A minibinder against the thioesterase PaaI

A glutamate projects from a helix near the amino terminus of hydroxyphenylacetyl-CoA thioesterase PaaI from Pseudonocardiales, the target considered here. Its negative charge lies beside a patch of alanines, with a glutamine farther along the helix and a valine-rich strand alongside.

The target sequence is: MNDDAQATAEQVAAAMAQHDAATRGAGIRVVDVGPGRARTALTIEDRHVNGHGIAHGGYLFFLADAAFGYACNSRGVSTVAAGGDITFLRAARLGDELEAEAVERAIVGKSGLYDVTIRSATGETVAEFRGRSRAVPHLPVSTLAGPASAEE

The starting minibinder, 90 residues long, is: MTRLELSGRDARLDGAFGDARYTLRISLPSPTFGELSFRYGDREIIGFARLLSSGRVRLALAPLPDSPELERAIRRDARRAFREFARALR

Structure prediction before any mutation:
Amino acid sequence: MNDDAQATAEQVAAAMAQHDAATRGAGIRVVDVGPGRARTALTIEDRHVNGHGIAHGGYLFFLADAAFGYACNSRGVSTVAAGGDITFLRAARLGDELEAEAVERAIVGKSGLYDVTIRSATGETVAEFRGRSRAVPHLPVSTLAGPASAEE
Amino acid sequence: MTRLELSGRDARLDGAFGDARYTLRISLPSPTFGELSFRYGDREIIGFARLLSSGRVRLALAPLPDSPELERAIRRDARRAFREFARALR
Repeated sequence: MNDDAQATAEQVAAAMAQHDAATRGAGIRVVDVGPGRARTALTIEDRHVNGHGIAHGGYLFFLADAAFGYACNSRGVSTVAAGGDITFLRAARLGDELEAEAVERAIVGKSGLYDVTIRSATGETVAEFRGRSRAVPHLPVSTLAGPASAEE
Repeated sequence: MTRLELSGRDARLDGAFGDARYTLRISLPSPTFGELSFRYGDREIIGFARLLSSGRVRLALAPLPDSPELERAIRRDARRAFREFARALR
């Protein structure tokens, strides 16, 4: 239950990360995963900002969406985004270190609801995101990552 | 070559198995959980590791091409390097 569910979340994250060049290409990193939850991080660099040195909202959306994607797949059932909504609360600027934390709020049948909060390193809330997911259990979640296993 | 090279929350190790040469990179954003990547030739293998309270390393690594022997070598390097790095940051 606890260790098995955590190991599943880690195995799924590895399988997703293997084929997720878009997220890595944006500079978004996975910093934690668990059952129904995930955290991603992004340091705001020149490529992320507009002409005022403020992070484009699309990168904040992507940061939150990545955490949502890892969270909604974390239990081992292949799951896709059905929608997402973001509210921008504070500007993020060049050099800011941001983390998004996705948390499962409800699962009803194949539908899931997830909240994601983006925070700065100083703890200030930068954005709130809500994701709606849809389980697609007929599609494989990759099993090619070996079972998360202890040494020996 | 230098075994494990550390820089902040990142580490690098160059490895070899037969004629294969690979680079392991570790990003460790927390004391016990981090991302790993192995690069060899044109290929990159992404995974994660967690240092368990027992001291063991739980490794979740995407499938490795080619051979079971290379995969075992890469996984062994990953566990050793991750444990060393995670403990060095404590």

All structures here are computed, and every effect on binding is a judgment drawn from the modelled interface, not a measurement.

The starting binder meets the target with a sheet. Its R50 and R58 form salt bridges with that glutamate, E10, while its F48 covers the alanine patch and its F33 lies against the target strand. Each variant is made from the best design so far, called the parent.

Relative to the parent, G47->A, L52->V and A62->S are predicted to make the interaction much weaker. Binder G47 and L52, in strand 5, originally graze target A14 and A150, and loop residue A62 rests on target Q18. The variant cannot be placed reliably. Added bulk at 47 or 62 may crowd the target helix, but no substitution is isolated.

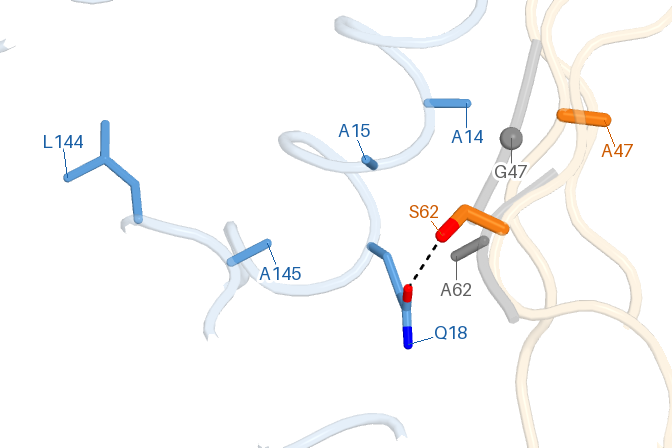
A62->S and G47->A near target A14, A15 and Q18, with old side chains gray, new ones orange and target residues blue. Dashes in these pictures mark polar contacts in a single prediction; the text counts only contacts that most of the models share.

If L59->M, A60->S and A62->S are made, binding is likely to be far poorer. In strand 6, M59 loses a glancing contact with target A148. The serines keep the alanines' contacts and add hydrogen bonds to the target's Q11 backbone and to Q18. However, the binder shifts, and its E44 and I46 lose their backbone hydrogen bonds to Q18. New polar contacts may be a poor trade when they displace existing ones.

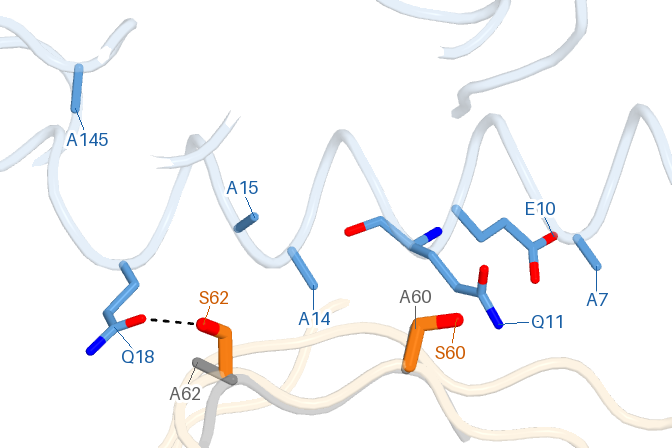
A60->S and A62->S beside target E10, Q11 and Q18.

In summary, P29->T, I46->F and L59->V give a predicted improvement. In strand 3, proline touches only target V31, whereas threonine spans target R29 to V31 and hydrogen-bonds to the V30 backbone, plausibly because it has donors that proline lacks. F46 keeps contact with target Q18 and R24, V59 pairs its backbone with that of target S149, and binder E35 now engages target R29 and the V30 backbone. The credit cannot be divided, and all three substitutions enter the new parent.

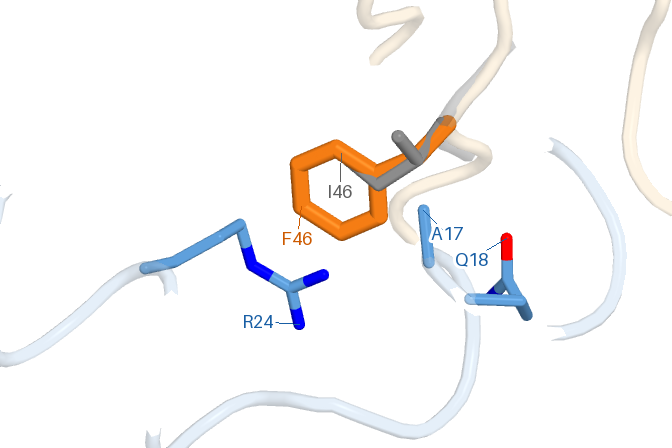
I46->F beside target A17, Q18 and R24.

Against the parent, F33->W, E44->P and R50->K are predicted to leave a much poorer binder. W33, in strand 4, reaches target E10 and V33, and P44 keeps the backbone hydrogen bond to target Q18. K50, however, loses arginine's salt bridges to target E10 and D32 and its bond to the V33 backbone, and sits near the like charge of target R37. Lysine's compact amino group probably cannot span partners as a broad guanidinium does.

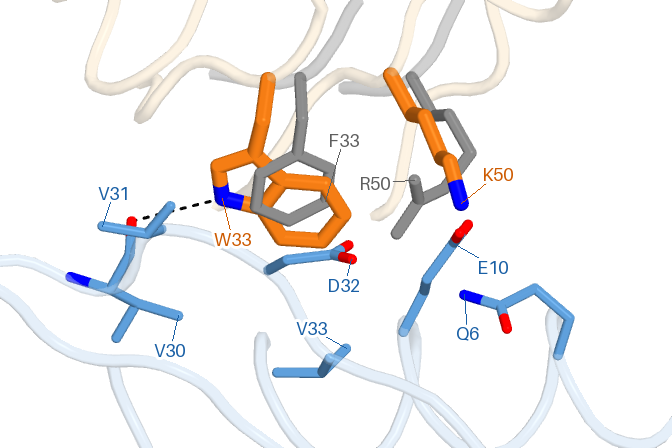
F33->W and R50->K among target E10 and V30 to V33.

The variant with E44->D, I45->T and F46->I, set against the parent, is modelled as a far weaker binder. These strand 5 residues keep their contacts with target Q18, and I46 adds target A17. Elsewhere, binder T29 moves its hydrogen bond from target V30 to V31, and binder E35 leaves target R29. The local contacts do not explain so large a loss.

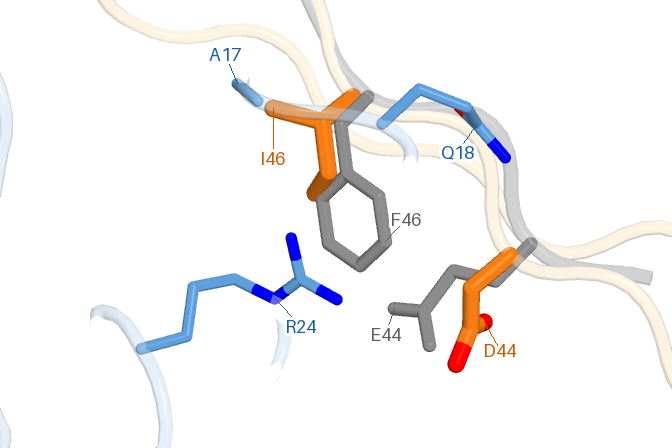
F46->I and E44->D near target A17, Q18 and R24.

Relative to the parent, F46->S, L52->V and R58->F make the computed interaction much weaker. R58, in strand 6, pairs with target D3 and E10, whereas uncharged phenylalanine merely brushes E10. The short S46 no longer reaches target R24, V52 loses a marginal contact, and binder R50 releases target D32 and V33. Lost charge pairing is a likely contributor.

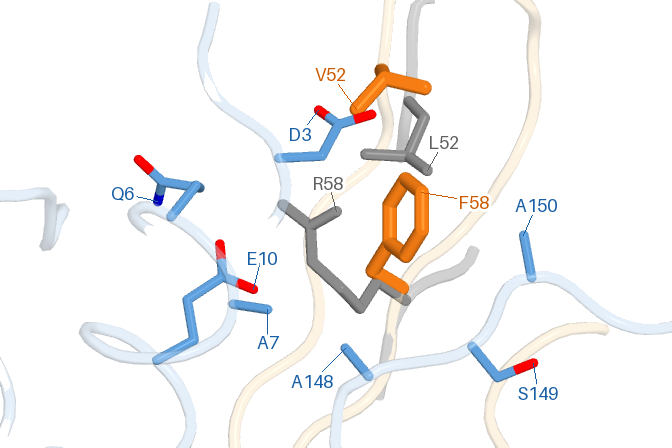
R58->F and L52->V near target D3, A7, E10 and A150.

If F33->L and R56->D are made, binding is expected to be far poorer. The F33 ring lies across target V30, V31 and D32, while leucine only skims that area. R56 rests against target E151 and E152, whereas aspartate, which shares their charge, finds no lasting partner. Reduced packing, repulsion or both could be responsible.

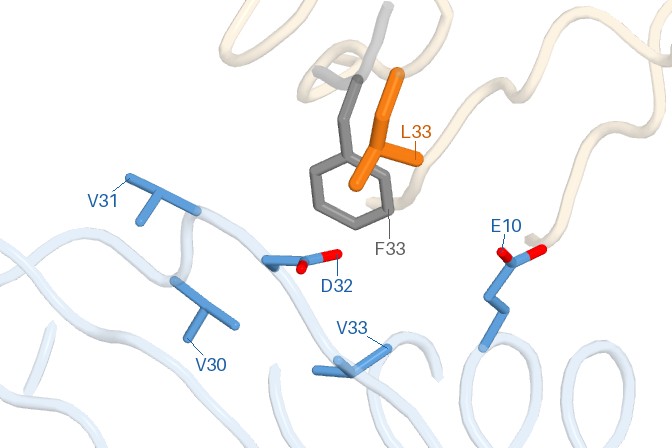
F33->L beside target E10 and V30 to V33.

For F46->M with A86->V, the prediction is a neutral change. Methionine preserves the contacts with target Q18 and R24 and adds A17, suggesting that a long, flexible nonpolar chain can replace the ring. Position 86, in the binder's helix, has no persistent target contact either way. The parent is retained.

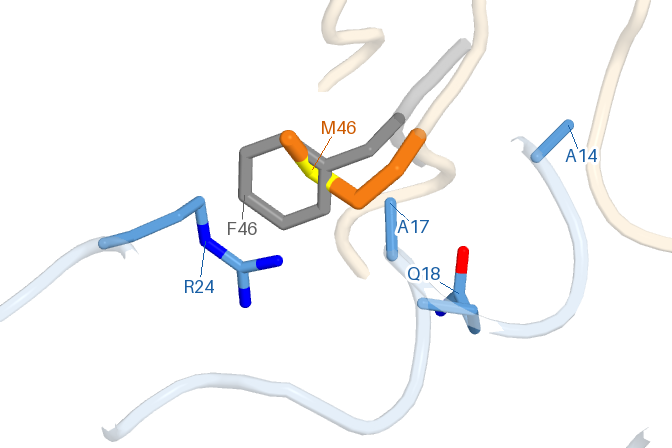
F46->M beside target A17, Q18 and R24.

Against the parent, E44->R and A60->E are predicted to leave a far poorer binder. The parent's E44 makes a backbone hydrogen bond to target Q18, and its A60 fits against target E10 and Q11. No dependable arrangement emerges for the variant. Glutamate at 60 would put bulk and negative charge next to E10, although the charge reversal at 44 may also matter.

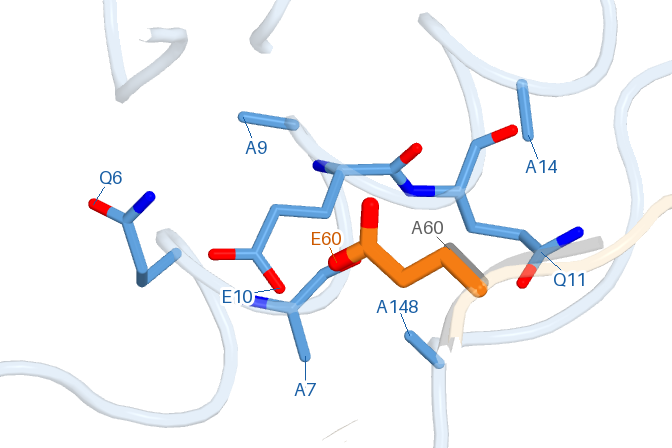
A60->E laid onto the parent's pose, near target A7, E10 and Q11.

The variant with T29->F and R50->L, set against the parent, is computed to bind much more weakly. Its position on the target is uncertain. Phenylalanine lacks threonine's hydroxyl beside the target V30 backbone, and leucine cannot replace the salt bridges to target E10 and D32. Nonpolar surface appears a poor substitute for these polar links.

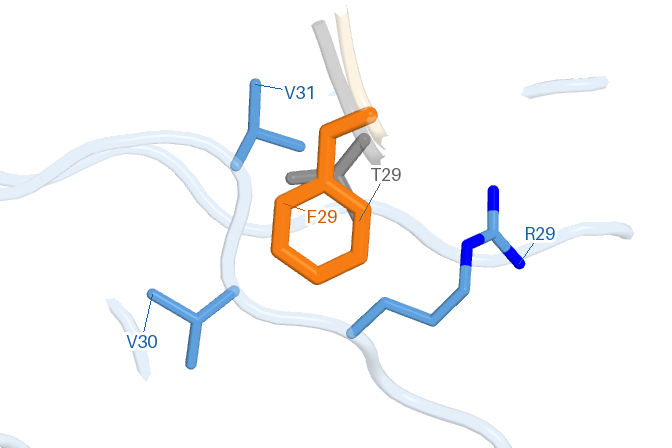
T29->F laid onto the parent's pose, beside target R29, V30 and V31.

Relative to the parent, F46->Q, F48->Y and R50->G make the predicted interaction far weaker. No convincing complex forms, so only the parent's contacts offer clues. Glutamine replaces the ring against target Q18 and R24, tyrosine brings a hydroxyl toward nonpolar target A13, A14, A17 and V30, and glycine removes the side chain that links target E10 and D32. Any of these could be costly.

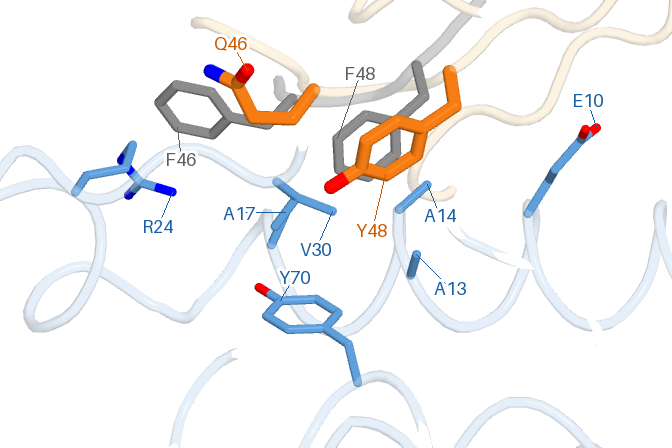
F48->Y and F46->Q among target A13, A14, A17, R24 and V30.

If F48->M and R58->W are made, binding is expected to be much poorer. The variant again lacks a trustworthy placement. Methionine may cover the target's alanine patch less well than a flat ring, and bulky, neutral tryptophan cannot reproduce the salt bridges to target D3 and E10.

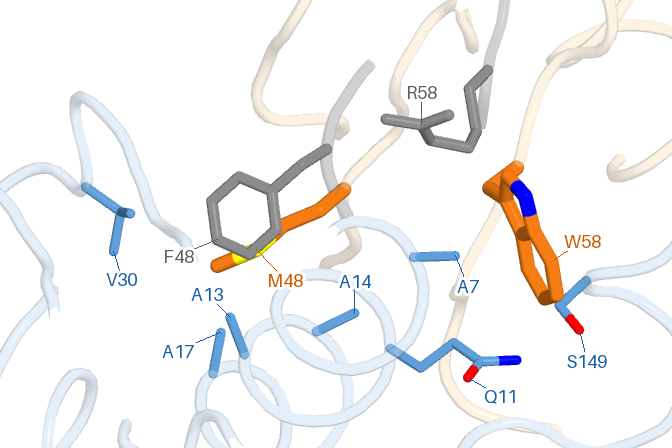
R58->W and F48->M near target A7, A13, A14, A17 and V30.

For Y22->F with F85->L, the computed result is an improvement. Neither position, in strand 3 and the binder's helix respectively, holds a target contact before or after, so the contacts do not explain the gain. Better packing within the binder is one possibility. Both substitutions pass into the new parent.

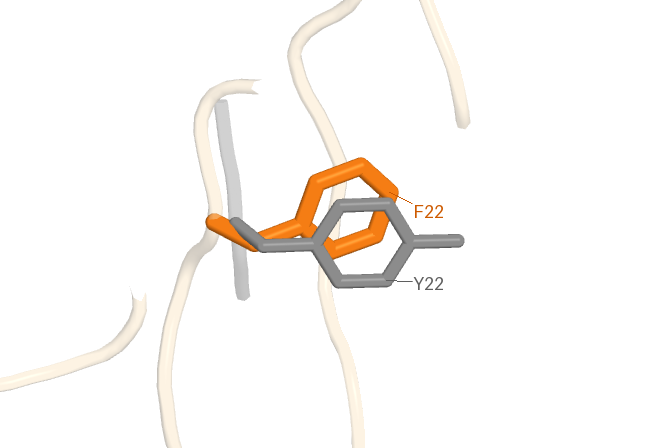
Y22->F, with no target residue close enough to be drawn.

Against the parent, R21->P and S27->D are predicted to leave binding about unchanged. Both lie in strand 3, where neither original residue engages the target. P21 also stays clear, and D27 only brushes target R29, apparently too lightly for their opposite charges to help. Neither is kept.

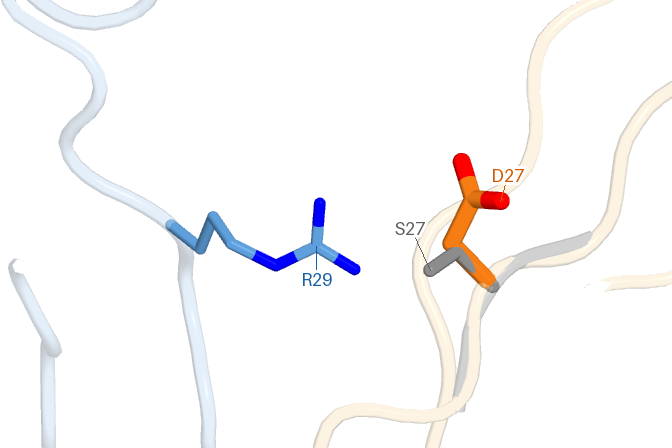
S27->D near target R29.

The variant with S27->L and R56->K, set against the parent, is modelled as a roughly equivalent binder. L27 gains packing against target R29, while K56 gives up arginine's contact with target E152. Both effects may be small, or they may cancel. The parent stands.

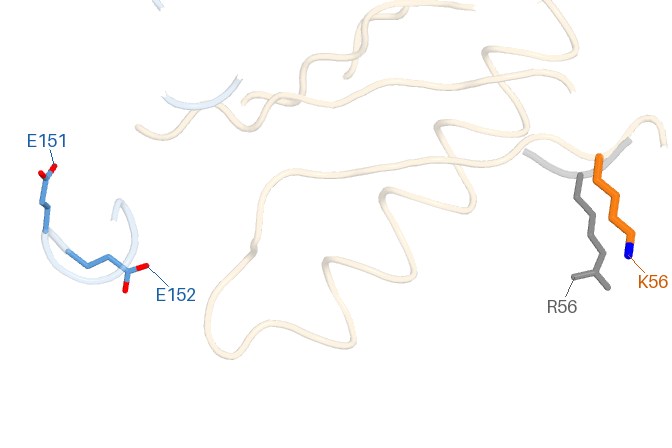
R56->K near target E151 and E152.

Relative to the parent, E35->M and E44->Q make the predicted interaction weaker. In strand 4, M35 still lies against target R29, but it lacks a complementary charge and loses the hydrogen bond to the target V30 backbone. Q44 keeps its backbone bond to target Q18. The contacts point toward position 35, though every variant that replaces E44 also fares worse.

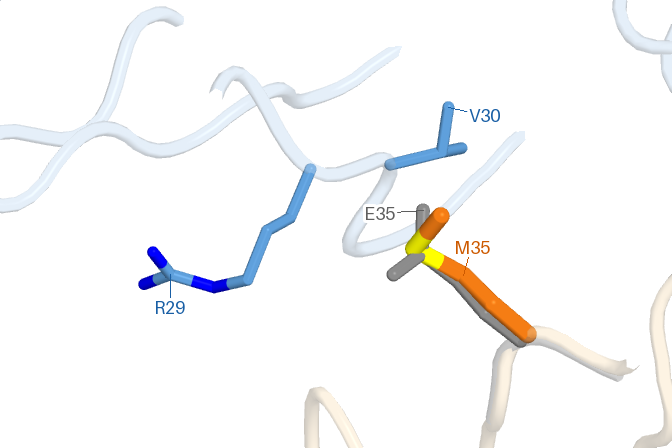
E35->M beside target R29 and V30.

The best design carries P29->T, I46->F, L59->V, Y22->F and F85->L. It is predicted to bind far better than the starting design, with a confidently modelled interface.

Its sequence is: MTRLELSGRDARLDGAFGDARFTLRISLTSPTFGELSFRYGDREIFGFARLLSSGRVRVALAPLPDSPELERAIRRDARRAFRELARALR

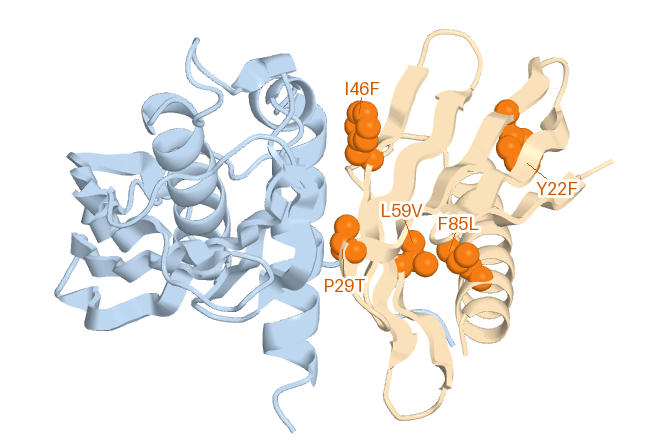
The final complex, with the target pale blue, the binder pale orange and side chains that differ from the start as orange spheres.

The predictions favor arginines at binder positions 50 and 58, sharing target E10 and reaching D32 and D3 respectively. They favor phenylalanine at 48 over the alanine patch and at 33 against the target strand, with T29 and E35 hydrogen-bonding to the target V30 backbone. Near target Q18, they favor phenylalanine or methionine at 46, glutamate at 44 and intact backbone hydrogen bonds, while small alanines at 60 and 62 fit against the target helix. Binder positions 22 and 85 deserve attention despite lying outside the interface.

Because the substitutions come in groups, each preference is an inference. Taken together, the predictions argue against replacing either central arginine, altering the rings at 33 and 48, placing acidic side chains beside the target's glutamates, or adding polar contacts at the price of shifting the sheet.